The binder covers a surface of the tRNA threonylcarbamoyladenosine biosynthesis protein TsaE that is made almost entirely of loops, with exposed backbone, aromatic rings and basic side chains. It is a 64-residue minibinder that meets this surface with two helices. All structures and binding outcomes here are computed predictions, and none has been measured.

Target sequence: MQQDKGGLTVDKSHSEAQFQLTSSGPEDTQRLAAWLADKAEPGTVIGLDGDLGAGKTAFSQGFAKQLGVSGVVNSPTFTIIKEYAGRLPLYHMDVYRLSLDEADELGLDEYFYGDGVCIVEWSRLITELLPEQYLHIHMETIDEFHRTITLTSVGEPYGSWCRELTEKWGK

Starting binder sequence: SREEAEQQLKIVERQGYFLERLFEILAASGSGSEARTIMRMIEEMFDIVRESFYTLSDIIRAMQ

This is the structural model for those sequences.
């Protein structure tokens, strides 16, 4: 059985799954994001973490484009929450500026348990407020052109997504 | 000082907010090569502002 990864503890009756790839540029990142967008259903929550320049914008743009959002998206670093219309409502969040108390006061549950899909940048700052099931994505810079993208499932259906990616990605 | 850093942080936050809004306006209304060039320039400025924001945030936390 998979051990605790990234500091998360999961019920062993629900296998934690992880999928990792090396992205060679924005197109690779956007292809992964598009695959995930096609899987998204109401109530999907994706935590998106990584240092500045690690590729979170490329991921968010690829995800939004595949979800059918018209126009261009950018990080809501200073506006905190942005809402877009696609096949599902897209709620793009950046919680870096918020204390845990401030984030709690925003009532994020309306988004997490609502009718759309959430992308939460800097999600590790508010782990206690995330739903019990979500997908965590960590992006790490390797060099000028390469990033490591690590998906870690917390519950289903995200475990099945990671297993499917392991079986099918690159084929 | 901490007070000076916090004051600079507020300025940087306002700059970031304006750049986000400007980008949204151009993305919604522009589609030519000049609009794309301007949006790239805004993205570069936005990245600089974000770096300043994160740096100032770290400095302020270290003063506690």
């Amino acid at each position: 059985m998979q051990q605790d990864k990234g500091g998360l503890t999961v019920d062993k009756s629900h296998s934690e799954a992880q999928f990792q790839l090396t992205s060679s540029g924005p197109e690779d990142t956007q292809r992964l994001a598009a695959w995930l967008a096609d899987k998204a259903e109401p109530g999907t929550v994706i935590g998106l973490d990584g240092d500045l320049g690690a590729g979170k914008t490329a991921f968010s743009q690829g995800f939004a484009k595949q979800l059918g959002v018209s126009g261009v998206v950018n990080s809501p670093t200073f506006t905190i929450i942005k809402e877009y219309a696609g096949r599902l409502p897209l709620y793009h969040m950046d919680v870096y500026r918020l204390s845990l108390d401030e984030a709690d006061e925003l009532g994020l549950d309306e988004y997490f348990y609502g009718d759309g899909v959430c992308i939460v940048e800097w999600s590790r700052l508010i782990t206690e407020l995330l739903p019990e099931q979500y997908l965590h994505i960590h992006m790490e810079t390797i060099d000028e052109f390469h990033r490591t993208i690590t998906l870690t499932s917390v519950g289903e259906p995200y475990g099945s997504w990671c297993r499917e990616l392991t079986e099918k990605w690159g084929k | 000082s901490r007070e000076e850093a916090e004051q600079q942080l507020k300025i940087v936050e306002r700059q970031g907010y304006f750049l986000e809004r400007l980008f949204e306006i151009l993305a919604a209304s522009g589609s030519g090569s000049e609009a794309r060039t301007i949006m790239r320039m805004i993205e570069e400025m936005f990245d600089i502002v974000r770096e300043s924001f994160y740096t100032l945030s770290d400095i302020i936390r270290a003063m506690q």

Helix 1 of the binder runs past target V72, N74, the P76–T79 loop segment and the strand residue K82. Helix 2 extends across target L52, Y96 and W122, and both helices reach target F78 and R97. Each variant is made from, and compared with, the best design so far, called the incumbent.

## Variant 1

E24→D in helix 1 and F53→M in helix 2 are together predicted to strengthen binding. The shorter D24 keeps the salt bridge to target K82 and now also rests against that lysine. M53 meets the same target residues as the phenylalanine did (T77, F78, Y96 and R97), while binder Y17 gains contact with target F78. A flexible methionine may fit better between these loops, though either mutation could be responsible. Both are carried forward.

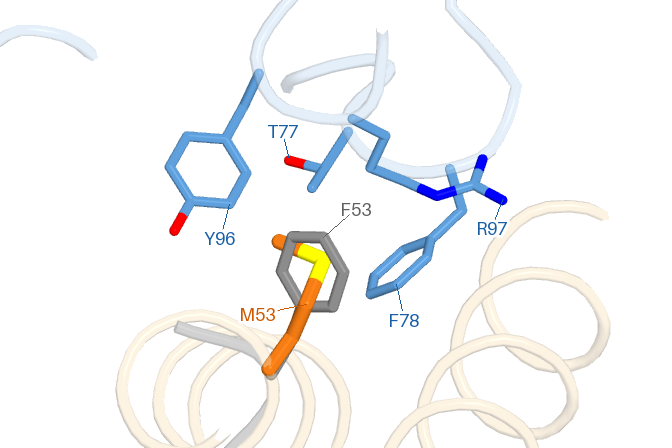
F53→M among target T77, F78, Y96 and R97, with the old side chain gray, the new one orange and target residues blue. The close-ups each come from a single predicted structure, whose polar contacts are dashed; some don't hold up in repeat predictions, and the text doesn't count them.

## Variant 2

With E13→Q in helix 1 and R50→H in helix 2, predicted affinity is lower. In the incumbent, E13 lies against target F78 and forms a salt bridge with R97, while binder R50 hydrogen-bonds to target T77. Glutamine lacks the charge and histidine the reach, but the variant cannot be placed reliably, so these remain possible explanations. The incumbent stays.

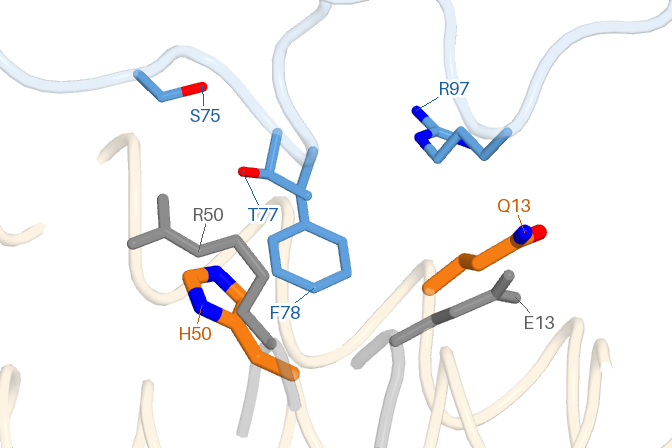
R50→H and E13→Q, shown with target S75, T77, F78 and R97.

## Variant 3

E13→M and F46→M leave predicted binding about the same. M13 gives up the salt bridge but lies along target F78 and R97. In helix 2, F46 sat against target T77 and F78, whereas M46 only grazes N74 and F78. Binder D58 and R61 gain hydrogen bonds to target Y96, and binder M53 loses target T77. Gains and losses may cancel, and neither mutation is kept.

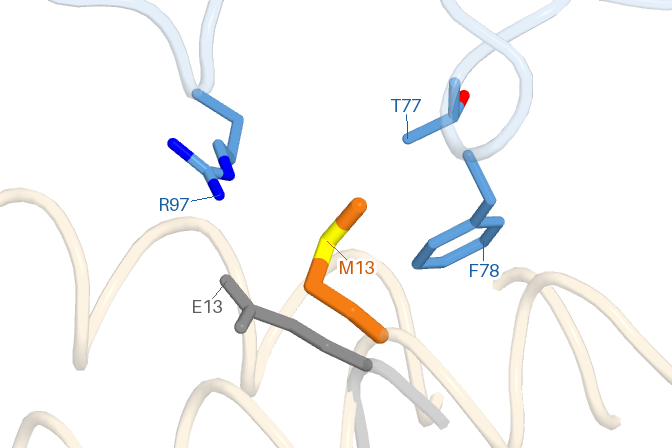
E13→M beside target T77, F78 and R97.

## Variant 4

The predicted effect of E20→S with D24→G, both in helix 1, is strongly negative. Binder E20 normally nestles into the target's P76–T79 loop, hydrogen-bonding to the backbone of T77, F78 and T79 and to the T79 side chain. Serine is probably too short to replace that carboxylate, and glycine removes the salt bridge to target K82 while favoring the helix less. No dependable complex emerges, and the pair is dropped.

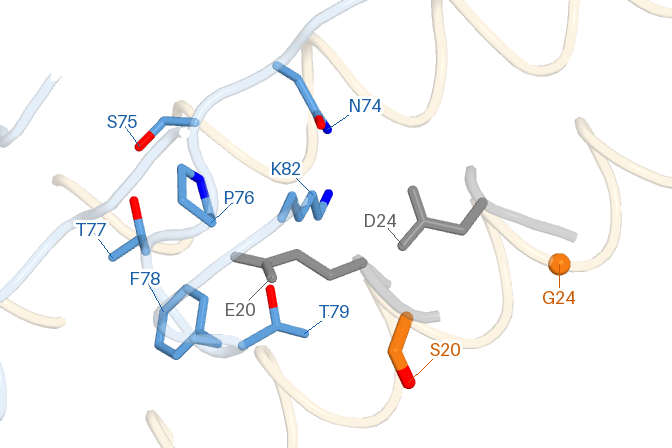
E20→S and D24→G laid onto the incumbent's pose, with target N74 through T79 and K82.

## Variant 5

G16→M and R50→T are expected to hurt binding badly, and the binder's position becomes uncertain. G16 of helix 1 sits just within reach of target F78, so a methionine could crowd that ring. Threonine at binder position 50 is unlikely to span the distance to target T77 as arginine does. The incumbent is unchanged.

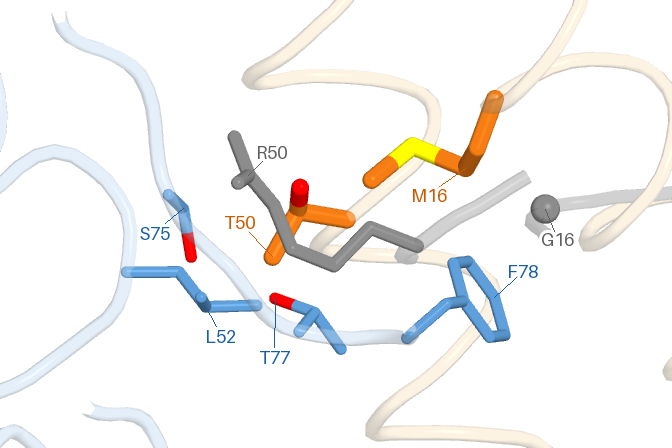
R50→T and G16→M near target L52, S75, T77 and F78.

## Variant 6

E43→K and R61→A, both in helix 2, give much lower predicted affinity and are discarded. In the incumbent, E43 only brushes target V72, and binder R61 is similarly marginal at target Y96. Such light contacts do not explain so large a loss, and the variant offers no trustworthy bound structure to inspect.

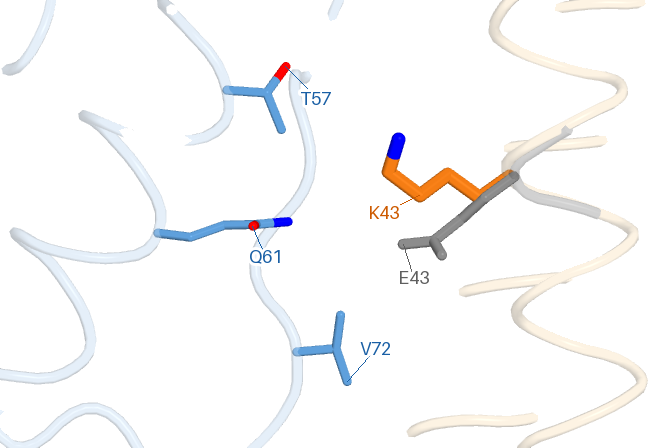
E43→K superimposed on the incumbent's pose, with target T57, Q61 and V72.

## Variant 7

Combining E20→I with Y54→R is predicted to weaken binding greatly, leaving no well-defined complex. An isoleucine side chain cannot accept the hydrogen bonds that E20 makes with the target's T77–T79 loop. In helix 2, Y54 lies against target L52, Y96 and W122, a largely hydrophobic patch that probably suits a ring better than a charge. Either loss could dominate, and the incumbent holds.

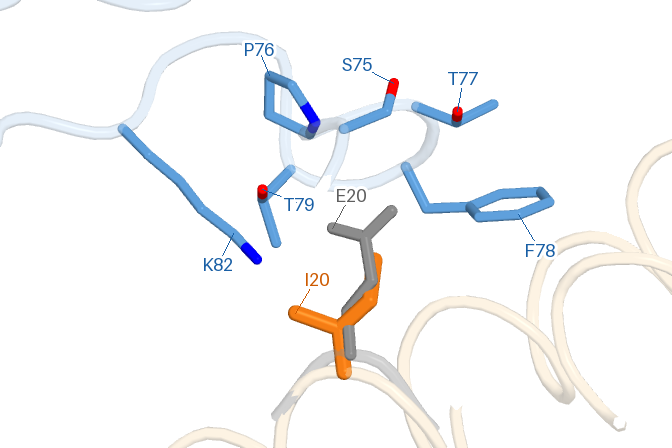
E20→I placed on the incumbent's pose beside target S75 through T79 and K82.

## Variant 8

For E43→A with F46→N, the predicted effect is positive. Binder position 43 trades a glancing contact with target V72 for one with N74. N46 merely skims target F78, where phenylalanine had leaned on both T77 and F78. Contact is reduced, so it does not account for the gain, and neither mutation is tested alone. Both enter the incumbent.

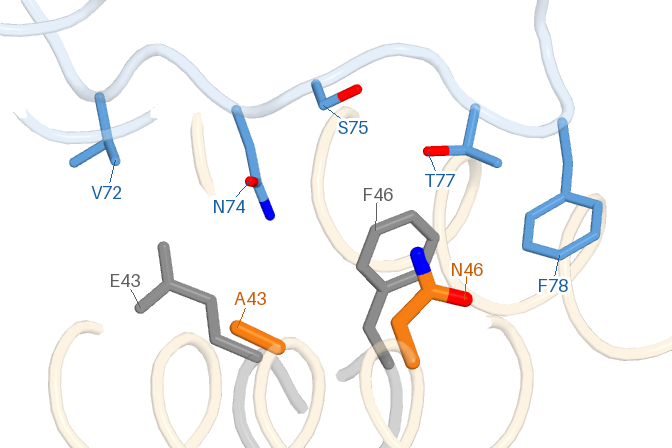
F46→N and E43→A with target V72, N74, S75, T77 and F78.

## Variant 9

Predicted affinity is far lower with E13→K and E20→R, and the binder has no settled placement. Both mutations reverse a charge on helix 1. Lysine would face target R97 in place of its salt-bridge partner, and arginine would bring hydrogen-bond donors to a target loop that appears to need an acceptor. Neither is retained.

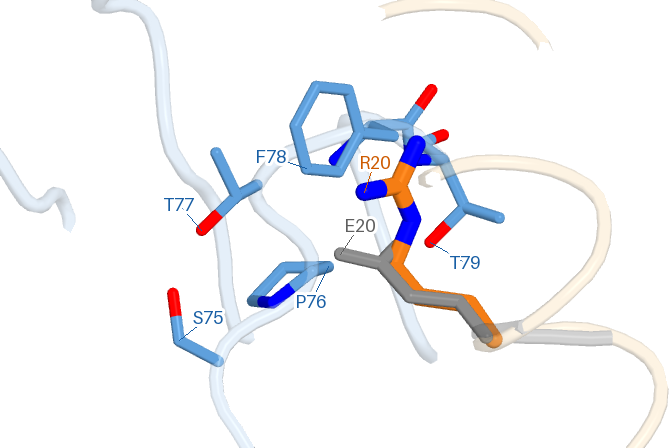
E20→R overlaid on the incumbent's pose, with target S75 through T79.

## Variant 10

E20→F together with S57→L is expected to hurt severely. Phenylalanine offers bulk but none of the hydrogen bonds that E20 makes to target T77, F78 and T79. S57 in helix 2 has only faint contact with target Y96, and leucine may be too large there, although the modelled complex is too uncertain to show this. The incumbent remains.

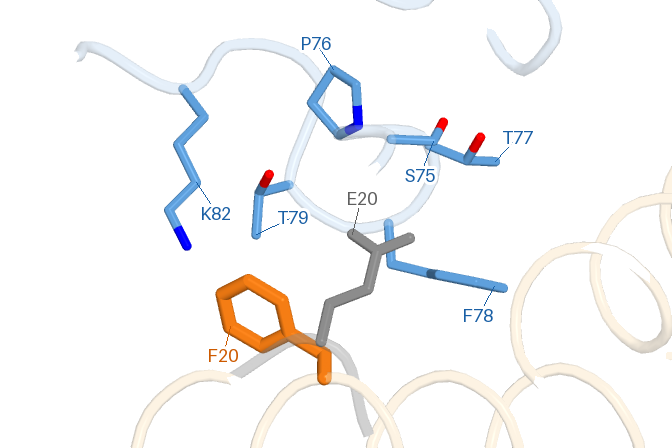
E20→F next to target S75 through T79 and K82.

## Variant 11

E20→I and Y54→R recur, now on the incumbent carrying A43 and N46, and are again predicted to weaken binding sharply. No reliable arrangement is found. The changes in helix 2 evidently cannot make up for removing both the carboxylate at the target's T77–T79 loop and the ring against target L52, Y96 and W122. The pair is set aside.

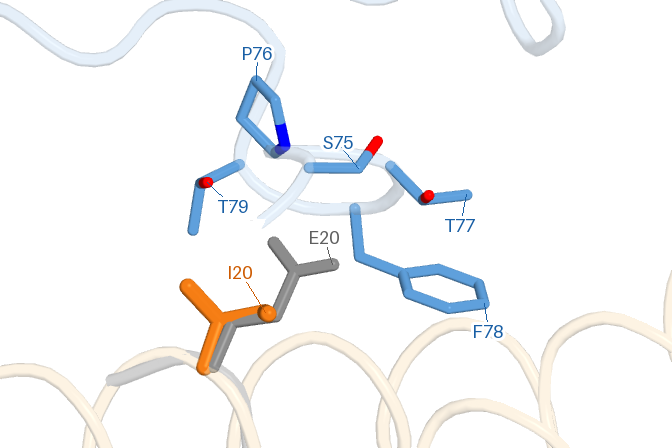
E20→I laid onto the incumbent's pose near target S75 through T79.

## Variant 12

Y17→R with M53→E has a large negative predicted effect, and the binding geometry is unresolved. Binder Y17 covers target F78 and T79 from helix 1, while binder M53 fits among target T77, F78, Y96 and R97. Glutamate might pair with R97, but burying new charges around F78 plausibly costs more than that would return. The incumbent stands.

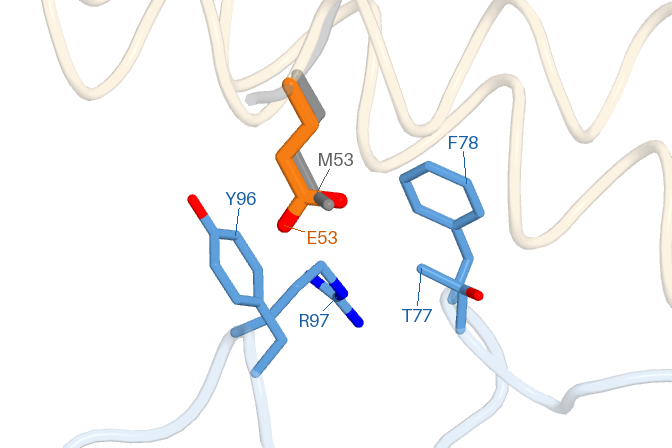
M53→E set on the incumbent's pose among target T77, F78, Y96 and R97.

## Variant 13

Introducing E13→M and M53→W lowers predicted affinity steeply, with no credible docked structure. M13 cannot form the salt bridge to target R97, but it was tolerated in variant 3, albeit in a different background. Suspicion therefore falls on tryptophan, which may be too bulky for the space between target F78 and Y96 that accepts methionine or phenylalanine. Neither mutation is adopted.

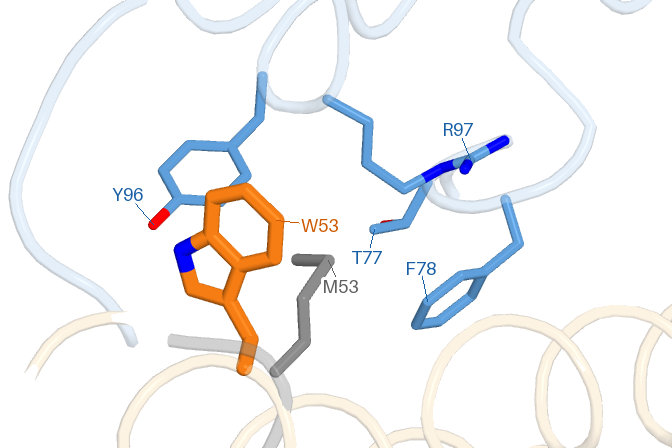
M53→W superimposed on the incumbent's pose, with target T77, F78, Y96 and R97.

## Variant 14

E13→S and S57→D are predicted to weaken binding by a wide margin and are not kept. Serine lacks the charge of E13 and probably the length to lie along target F78 and R97. Aspartate puts a charge near target Y96, which binder S57 only brushed. With the binder's placement in doubt, both explanations are tentative.

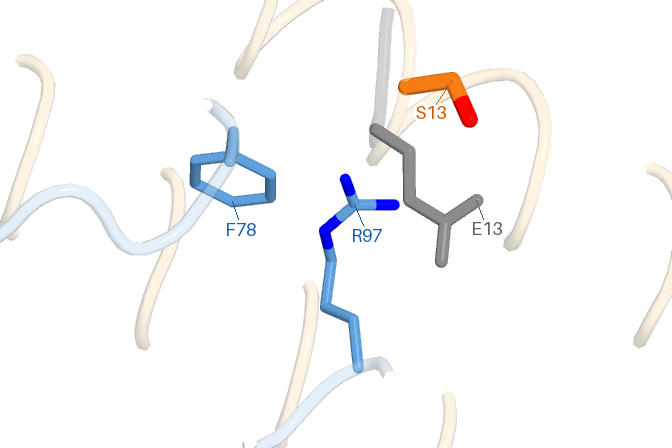
E13→S on the incumbent's pose, beside target F78 and R97.

## Variant 15

The helix 1 pair E13→R and R21→L is expected to hurt binding. R13 still contacts target F78 and R97 and hydrogen-bonds to the R97 backbone, but the salt bridge gives way to neighboring positive charges. Binder M53 also loses its contact with target R97. L21, like the arginine before it, hardly reaches target T79, so repulsion at position 13 seems the likelier cause. The incumbent is retained.

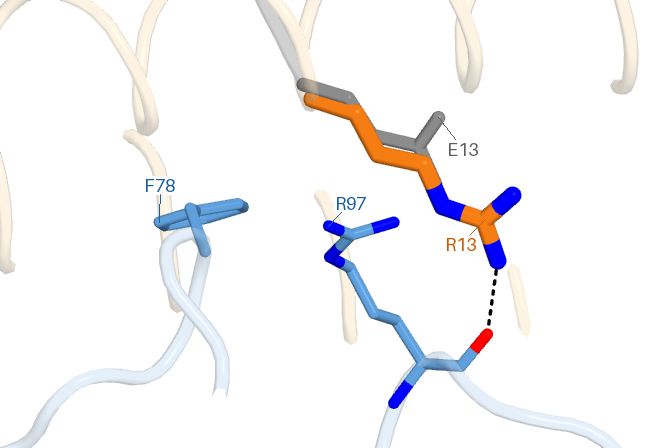
E13→R with target F78 and R97.

## Variant 16

With S33→E and N46→L in helix 2, predicted affinity is higher. L46 settles against target F78, which asparagine only skimmed, and binder R50 gains a hydrogen bond to the backbone of target S75. Binder position 33 has no persistent target contact before or after. Hydrophobic cover for F78 is the more direct explanation, although E33 could contribute indirectly. Both mutations are carried forward.

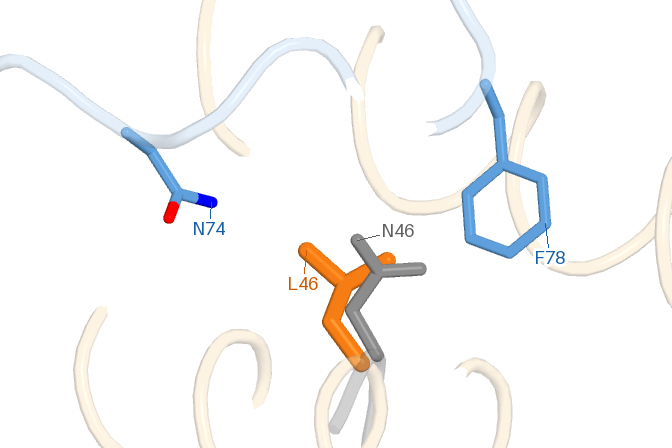
N46→L alongside target N74 and F78.

## Variant 17

E13→P plus R50→T has a strongly negative predicted effect. P13 still touches target F78 and R97 but loses the salt bridge and may distort helix 1. T50 loses the hydrogen bonds to target S75 and T77 and scarcely reaches T77 or F78. Binder M53 also loses contact with target T77. A new hydrogen bond from binder S57 to target Y96 apparently does not compensate, and the incumbent stays.

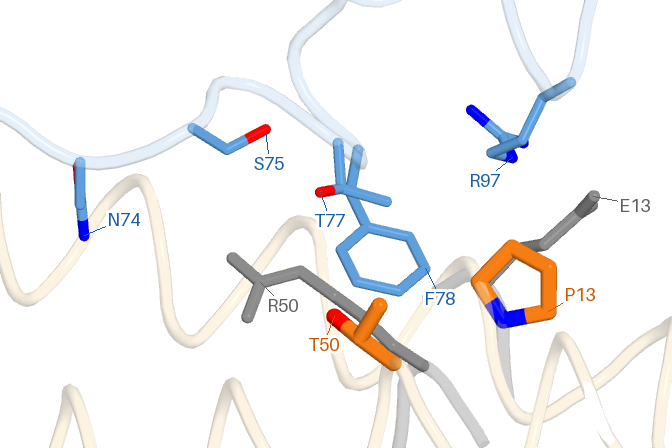
R50→T and E13→P with target N74, S75, T77, F78 and R97.

## Variant 18

L46→H and Y54→N make predicted affinity much lower, and no convincing complex forms. Histidine places a more polar group where leucine covered target F78, and asparagine removes the ring that lay against target L52, Y96 and W122. Since binder position 46 has already tolerated a polar residue, losing Y54 may matter more. Both mutations are rejected.

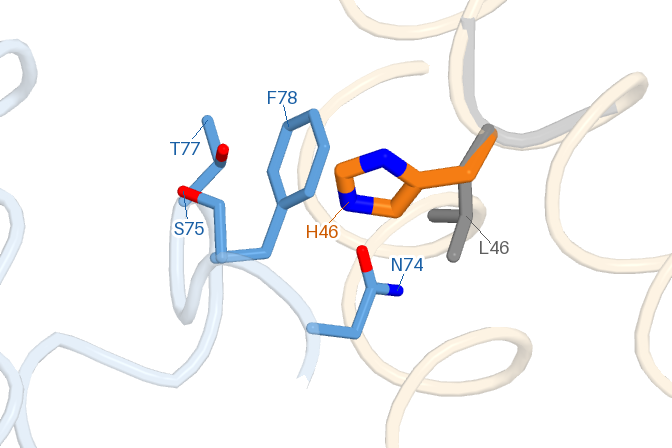
L46→H overlaid on the incumbent's pose, with target N74, S75, T77 and F78.

## The resulting design

The best design is variant 16, which differs from the start by E24→D, S33→E, E43→A, F46→L and F53→M. Its predicted binding is far stronger than that of the starting binder, and its interface is modelled with confidence.

Final binder sequence: SREEAEQQLKIVERQGYFLERLFDILAASGSGEEARTIMRMIAEMLDIVRESMYTLSDIIRAMQ

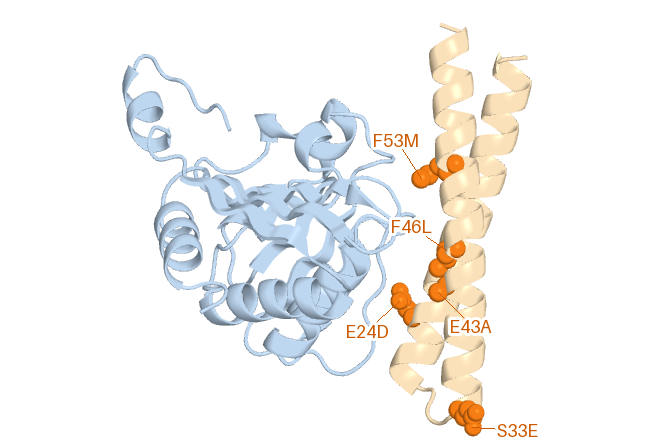
The whole final complex, with the target pale blue, the binder pale orange and side chains that differ from the start as orange spheres.

The predictions favor a binder that hydrogen-bonds to the target's S75–T79 loop while surrounding F78 with nonpolar surface. Glutamate at binder position 20 engages the loop backbone, and arginine at 50 reaches target S75 and T77. Every variant replacing either fares worse, though always alongside a second mutation. Binder Y17, L46, V49 and M53 enclose F78, and binder Y54 supplies an aromatic ring for target L52, Y96 and W122.

Around this core, the predictions favor acids opposite the target's basic residues, with binder E13 facing R97 and binder D24 facing K82. Methionine can substitute at 13 in one combination, and position 46 accepts several kinds of side chain. Changes to avoid, judging from paired mutations, are a positive charge, serine or proline at 13, any of the tested replacements at 20, a shorter residue at 50, glutamate or tryptophan at 53, and loss of the ring at 54.